Researcher: The target is ADP-ribose pyrophosphatase from Chthonomonas, and the binder is a 65-residue minibinder.

The target sequence: MNKERFYFHDPLAPSPNVPLSPGVSAVLMDSIGRILFLKRHLSDYWSLPGGRIDLLESAAECCIREVLEETGLLTRVVRLISINTDPTSIVAYPDGNVHRSFVLCFLVEHVEGKLRLGEEATDFRWCTPSDLESLLVIPDSRQNALDAWANRLTTFIR

The starting design: MRRFDFVDLIREIRRAAKEEGVDLSPREAYRVLREYLRRTRRRFLSSPRFVRAVVRALRRAIRRR

Where do they meet?

Modeller: At a hydrophobic patch formed by the target's helical Ile64 and Leu68 and its strand residues Leu74 and Val111. Charged target residues border it, including Glu61, Glu69, Arg76 and Glu112. The binder faces this site with its first two helices. Every structure and effect here is computed by a predictive model, not measured.

Researcher: What does the binder mutation Arg11Gln do to affinity?

Modeller: It leaves predicted affinity about the same. In the binder's first helix, Arg11 lies against the target's Val111 and forms a salt bridge with Glu112. Glutamine hydrogen-bonds to that glutamate instead, which may be compensation enough. The starting design stays.

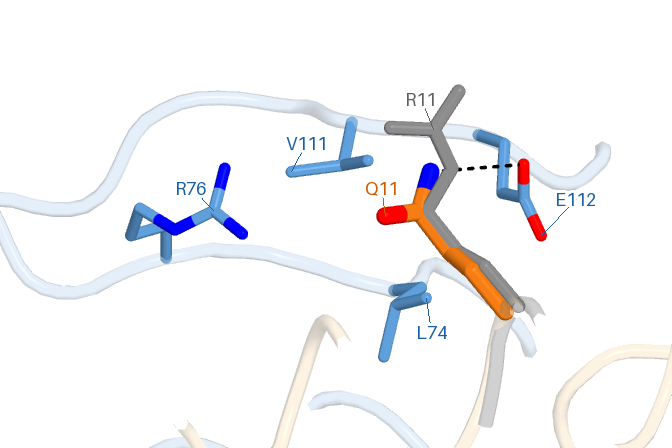
Arg11Gln, with the old side chain gray, the new one orange, and the target's Leu74, Arg76, Val111 and Glu112 blue. Only one of the repeated predictions is pictured each time, with dashes for its possible hydrogen bonds; only those that persist from model to model count as bonds in the text.

Researcher: Do Asp5Thr and Arg11Leu together enhance binding?

Modeller: No, modelled binding is essentially unaltered, so neither is kept. The binder's loop residue 5 and nearby Asp8 both lose their salt bridges to the target's Arg76. Position 11 loses its bridge too, while its leucine rests against the target's Leu74, Val111 and Glu112. Hydrophobic contact may offset the losses, or these bridges may contribute little.

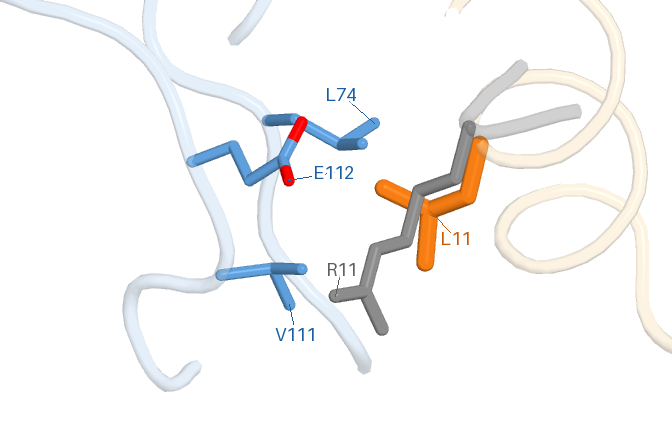
Arg11Leu beside the target's Leu74, Val111 and Glu112.

Researcher: Does Val7Asn retain, exceed or fall short of the starting design's binding?

Modeller: It falls far short in the prediction and is dropped. The binder's Val7 nestles among the target's Ile64, Leu74, Arg76 and Val111. With asparagine, the binder cannot be placed reliably. Burying a polar amide in this largely nonpolar spot is probably costly.

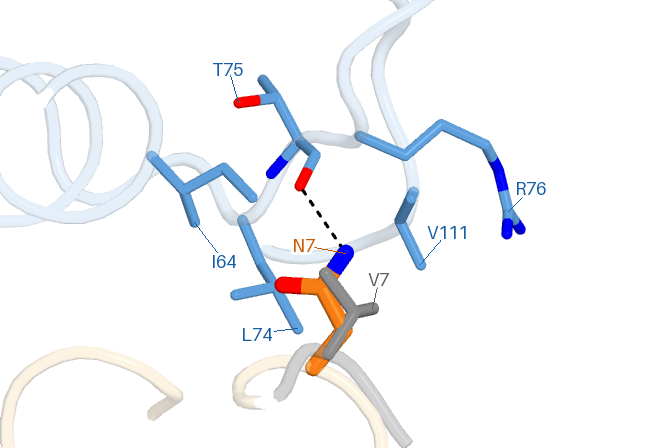
Val7Asn among the target's Ile64, Leu74, Thr75, Arg76 and Val111.

Researcher: Does Phe6Val reduce affinity?

Modeller: No, predicted affinity seems steady, and the starting design stands. Both side chains reach from the first helix to the target's Ile64, suggesting that this contact needs no aromatic ring.

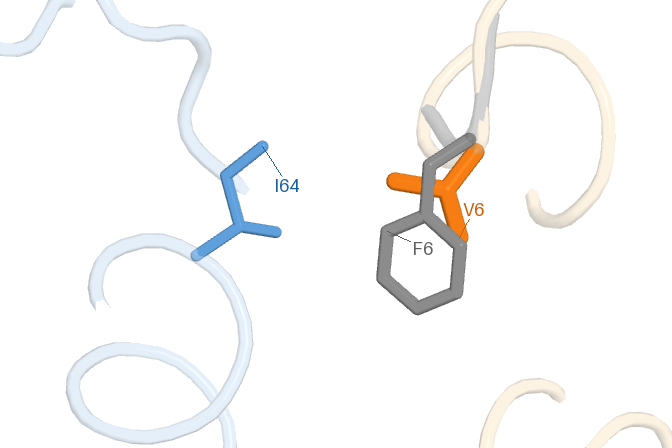
Phe6Val next to the target's Ile64.

Researcher: Suppose Arg27Gln were present. Would this be a poorer binder?

Modeller: Yes, it is predicted to be poorer, so arginine stays. From the second helix, Arg27 hydrogen-bonds to the target's backbone at Leu68, Glu69 and Arg116, and leans on Leu68. Glutamine keeps the bonds to Glu69 and Arg116 and meets the target's Gly72, but lets go of Leu68. New contacts between the binder's Tyr30 and the target's Glu69 do not make up the difference. Arginine's reach and charge probably suit those backbone carbonyls better.

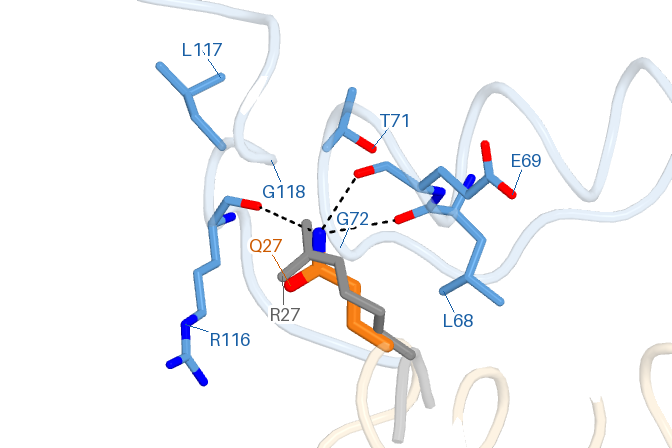
Arg27Gln with target residues including Leu68, Glu69, Gly72 and Arg116.

Researcher: What does Asp8Tyr do to affinity?

Modeller: It reduces computed affinity and is set aside. Tyrosine finds no lasting partner, and the salt bridges from the binder's Asp8 and Asp5 to the target's Arg76 disappear. Yet both also vanish in the Asp5Thr and Arg11Leu step without a net penalty, so their loss does not fully explain this result.

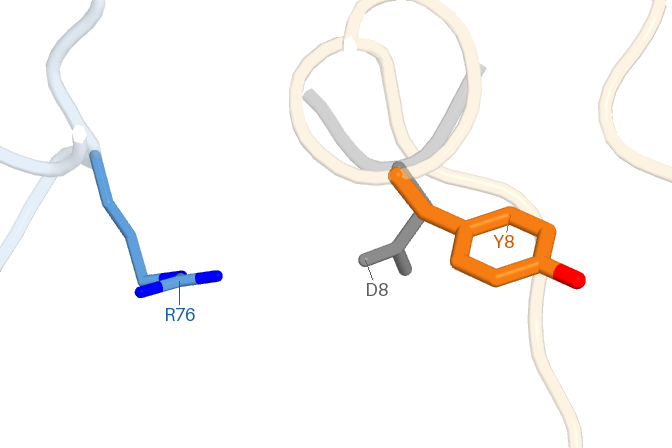
Asp8Tyr near the target's Arg76.

Researcher: Does pairing Asp8Pro with Ile10Thr enhance binding?

Modeller: No, expected binding drops sharply, and neither is kept. The binder's Asp8 normally pairs with the target's Arg76, and its Ile10 touches the target's Leu74, but this variant has no dependable placement. Proline may disrupt the first helix, and threonine offers less hydrophobic surface. Their effects cannot be separated here.

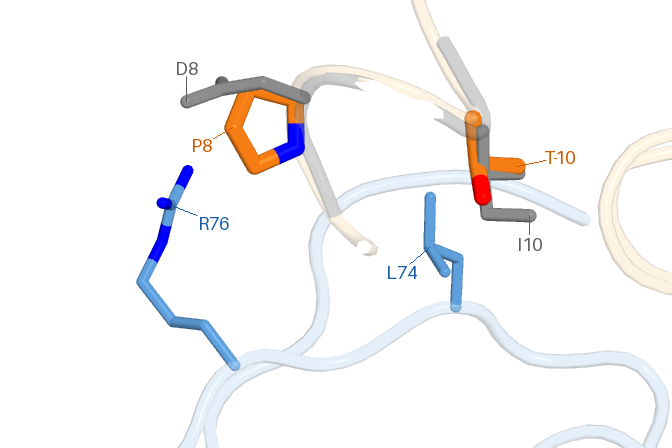
Asp8Pro and Ile10Thr with the target's Leu74 and Arg76.

Researcher: How does Phe6Leu with Phe50Gln compare with the starting design?

Modeller: Its predicted binding exceeds the start's, making it the best design so far. Leucine keeps the contact with the target's Ile64, while position 50, in the third helix, has no stable target contact before or after. Elsewhere, the binder's Arg3 pairs with the target's Glu61, and its Arg43 meets the target's Leu56. The binder's Arg11 also replaces its Arg2 as the positive charge near the target's Arg76. The binder may be settling differently, but neither mutation can take the credit alone. Both carry forward.

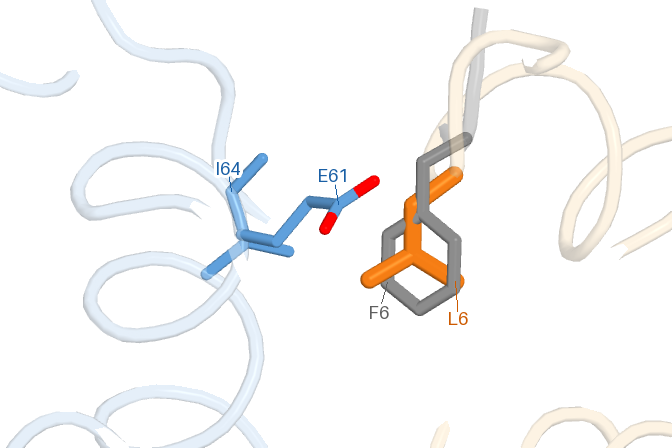
Phe6Leu beside the target's Glu61 and Ile64.

Researcher: On that design, does Arg11Leu reduce affinity?

Modeller: No, modelled affinity holds steady, and the mutation is not adopted. Leucine gives up the salt bridge to the target's Glu112, but adds contact with Leu74 and removes a positive charge near Arg76. These changes may roughly cancel.

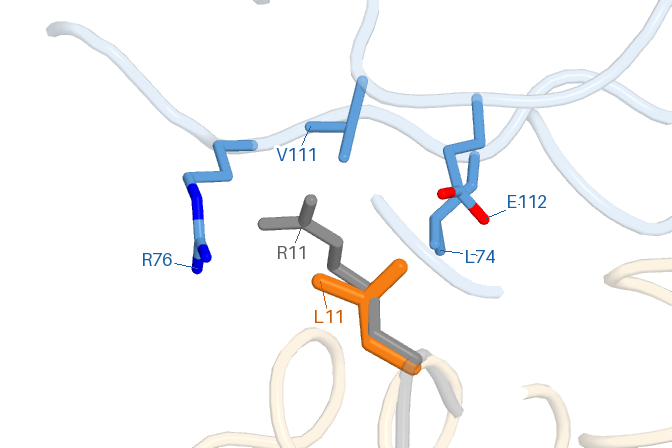
Arg11Leu with the target's Leu74, Arg76, Val111 and Glu112.

Researcher: Would Val7Thr make it a poorer binder?

Modeller: No, it is predicted to be about as good, and valine stays. Threonine loses the target's Ile64 but still touches Leu74, Arg76 and Val111, and it hydrogen-bonds to the backbone of Thr75. Unlike asparagine, it shares valine's branched shape, which may be why this polar residue fits.

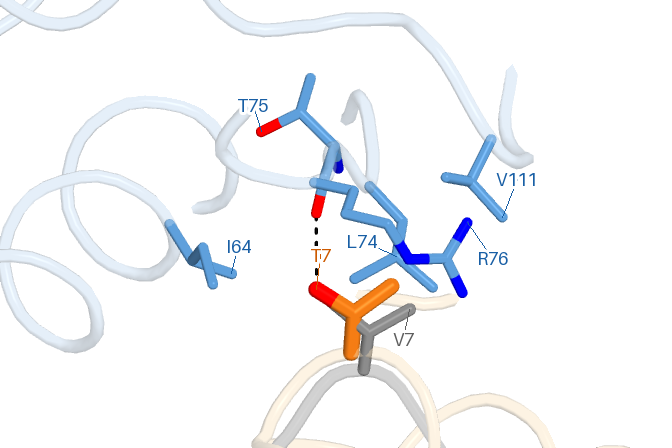
Val7Thr among the target's Ile64, Leu74, Thr75, Arg76 and Val111.

Researcher: What does Arg43His do to affinity?

Modeller: It leaves computed affinity much as it is, so the design is unchanged. Either side chain in this binder loop rests on the target's Leu56, a contact that seems not to need arginine's charge. The binder's Leu6 also reaches the target's Glu61, without evident benefit.

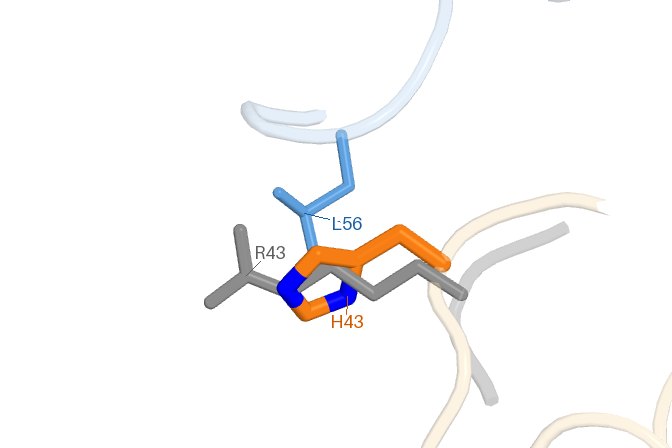
Arg43His next to the target's Leu56.

Researcher: Do Leu6Ala and Arg11Gln together enhance binding?

Modeller: No, they reduce predicted binding and are dropped. Alanine no longer reaches the target's Ile64. Glutamine touches the target's Glu112 but lacks arginine's salt bridge and its contact with Val111, while the binder's Arg14 gains contact with that glutamate. Since Arg11Gln alone is tolerated in the starting design, alanine is the likelier cause, though this step does not isolate it.

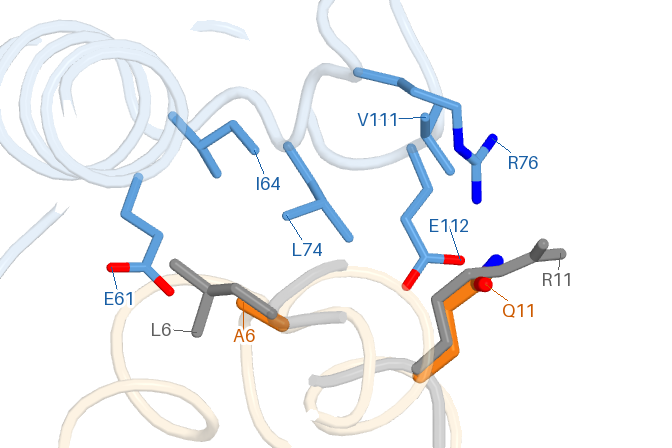
Leu6Ala and Arg11Gln with target residues including Ile64, Val111 and Glu112.

Researcher: Does Phe44Leu retain, exceed or fall short of the binding of the best design so far?

Modeller: It exceeds it in the prediction and is carried forward. Phe44, in a binder loop, has no lasting target contact, whereas leucine lies against the target's Glu61. The binder's Arg3 loses its salt bridge to that residue. The smaller leucine may fit better along the glutamate's nonpolar stem, or let the loop sit more favorably.

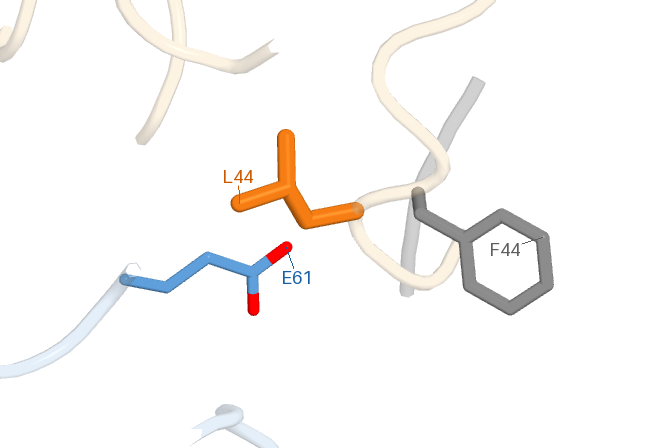
Phe44Leu beside the target's Glu61.

Researcher: With that in place, does Arg14Leu reduce affinity?

Modeller: No, expected affinity seems steady, and arginine remains. This first-helix position trades a salt bridge with the target's Glu112 for a glancing contact, and the binder's Arg11 and Pro26 fit less closely against that glutamate. Arg11 keeps its own salt bridge, which may make Arg14's dispensable.

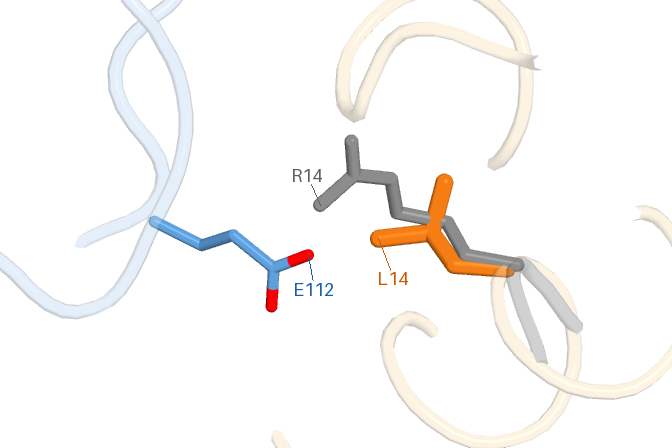
Arg14Leu near the target's Glu112.

Researcher: Suppose Val7Thr and Val55Leu were both present. Would binding be poorer?

Modeller: No, it is modelled as about equally good, and neither is adopted. Threonine again exchanges contact with the target's Ile64 for a hydrogen bond to the Thr75 backbone. Position 55, in the third helix, makes no consistent target contact either way. The binder's Arg27 stops leaning on the target's Leu68 but keeps its hydrogen bonds.

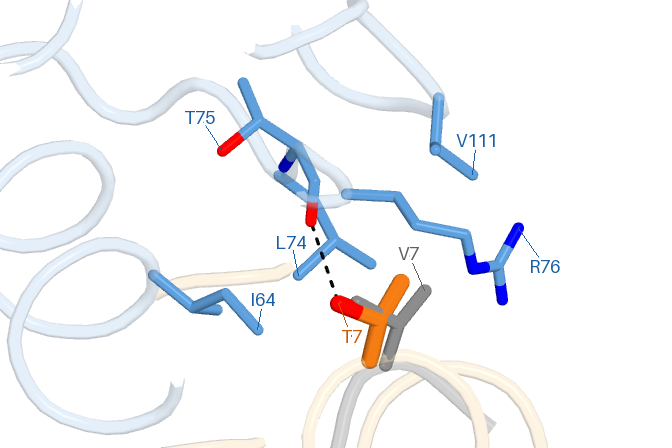
Val7Thr with the target's Ile64, Leu74, Thr75, Arg76 and Val111.

Researcher: What do Arg2Gln and Ser46Arg together do to affinity?

Modeller: They reduce predicted affinity, so both are discarded. In the best design so far, the binder's loop residue Arg2 lies against the target's Arg76 despite their like charges, and glutamine loses that contact. In another binder loop, Ser46 only grazes the target's Glu61, whereas arginine forms a salt bridge with it. Both changes look electrostatically helpful, so the contacts give no clear explanation.

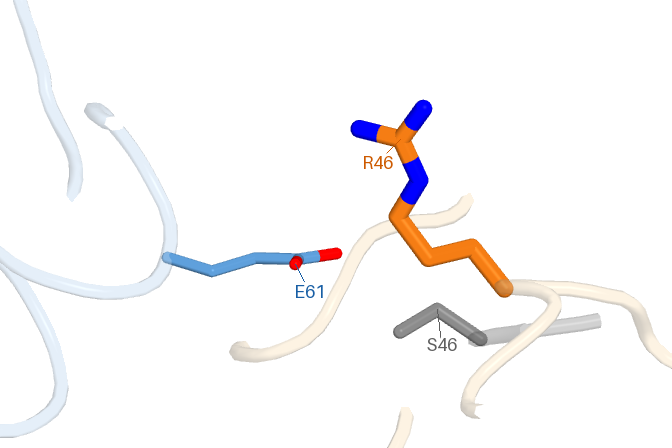
Ser46Arg beside the target's Glu61.

Researcher: Does Val7Asn with Arg14Tyr enhance binding?

Modeller: No, it greatly reduces computed binding and is dropped. Valine sits in the target's hydrophobic patch and arginine pairs with its Glu112, but the variant yields no trustworthy arrangement. Val7Asn is similarly damaging alone in the starting design, so it is probably sufficient here. Tyrosine's effect is unknown.

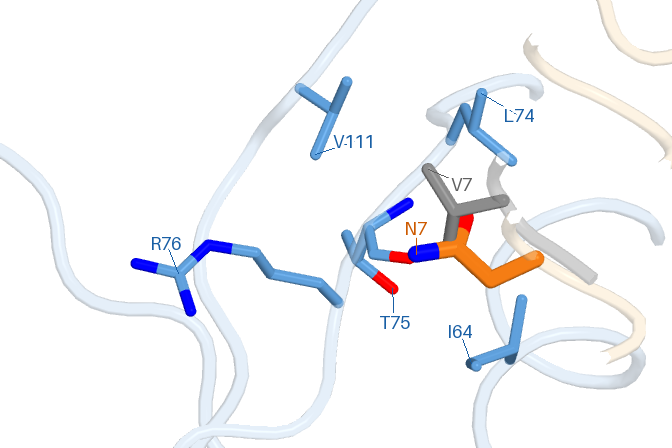
Val7Asn with the target's Ile64, Leu74, Thr75, Arg76 and Val111.

Researcher: How does Val7Thr with Lys18Arg compare with the best design so far?

Modeller: It retains about the same predicted binding, and neither mutation is kept. Threonine again bonds to the target's Thr75 backbone and loses Ile64. Position 18, farther along the first helix, has no regular target partner with either side chain. The binder's Pro26 and Arg27 sit less snugly against the target's Glu112 and Leu68, respectively, at no apparent cost.

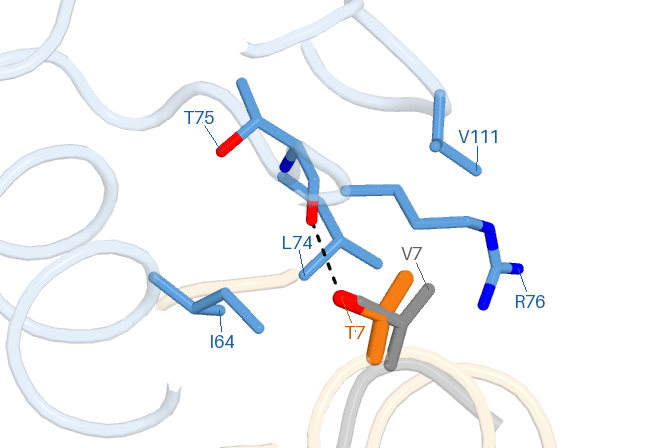
Val7Thr beside the target's Ile64, Leu74, Thr75, Arg76 and Val111.

Researcher: Which design is best overall?

Modeller: The one carrying Phe6Leu, Phe44Leu and Phe50Gln. It is predicted to bind far better than the start, with a confidently modelled interface.

Its sequence: MRRFDLVDLIREIRRAAKEEGVDLSPREAYRVLREYLRRTRRRLLSSPRQVRAVVRALRRAIRRR

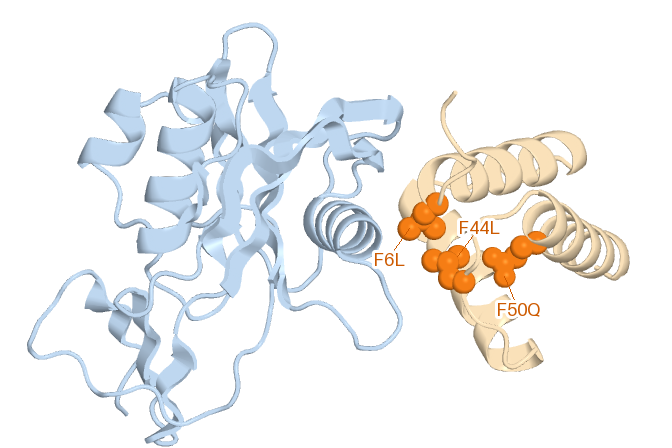
The final complex, with the target pale blue, the binder pale orange, and the side chains changed by Phe6Leu, Phe44Leu and Phe50Gln as orange spheres.

Researcher: What does this target want from a binder?

Modeller: The predictions favor a compact, branched side chain at binder position 7, valine or threonine, against the target's Leu74 and Val111. Position 6 appears to need a hydrophobic residue large enough to reach the target's Ile64, and leucine there is favored in combination with Gln50. Leucine is preferred to phenylalanine at 44, beside the target's Glu61, and arginine to glutamine at 27, where it bonds to the target's backbone. The binder's Ile10 and Pro26 cover the target's Leu74, and its Tyr30 covers the target's Arg65 and Leu68, though no step isolates their contributions.

Binder positions 11, 14 and 43 are more forgiving, and an added salt bridge is no guarantee of improvement. The predictions argue against asparagine at 7 and tyrosine at 8, and against the pairs Asp8Pro with Ile10Thr, Leu6Ala with Arg11Gln, and Arg2Gln with Ser46Arg.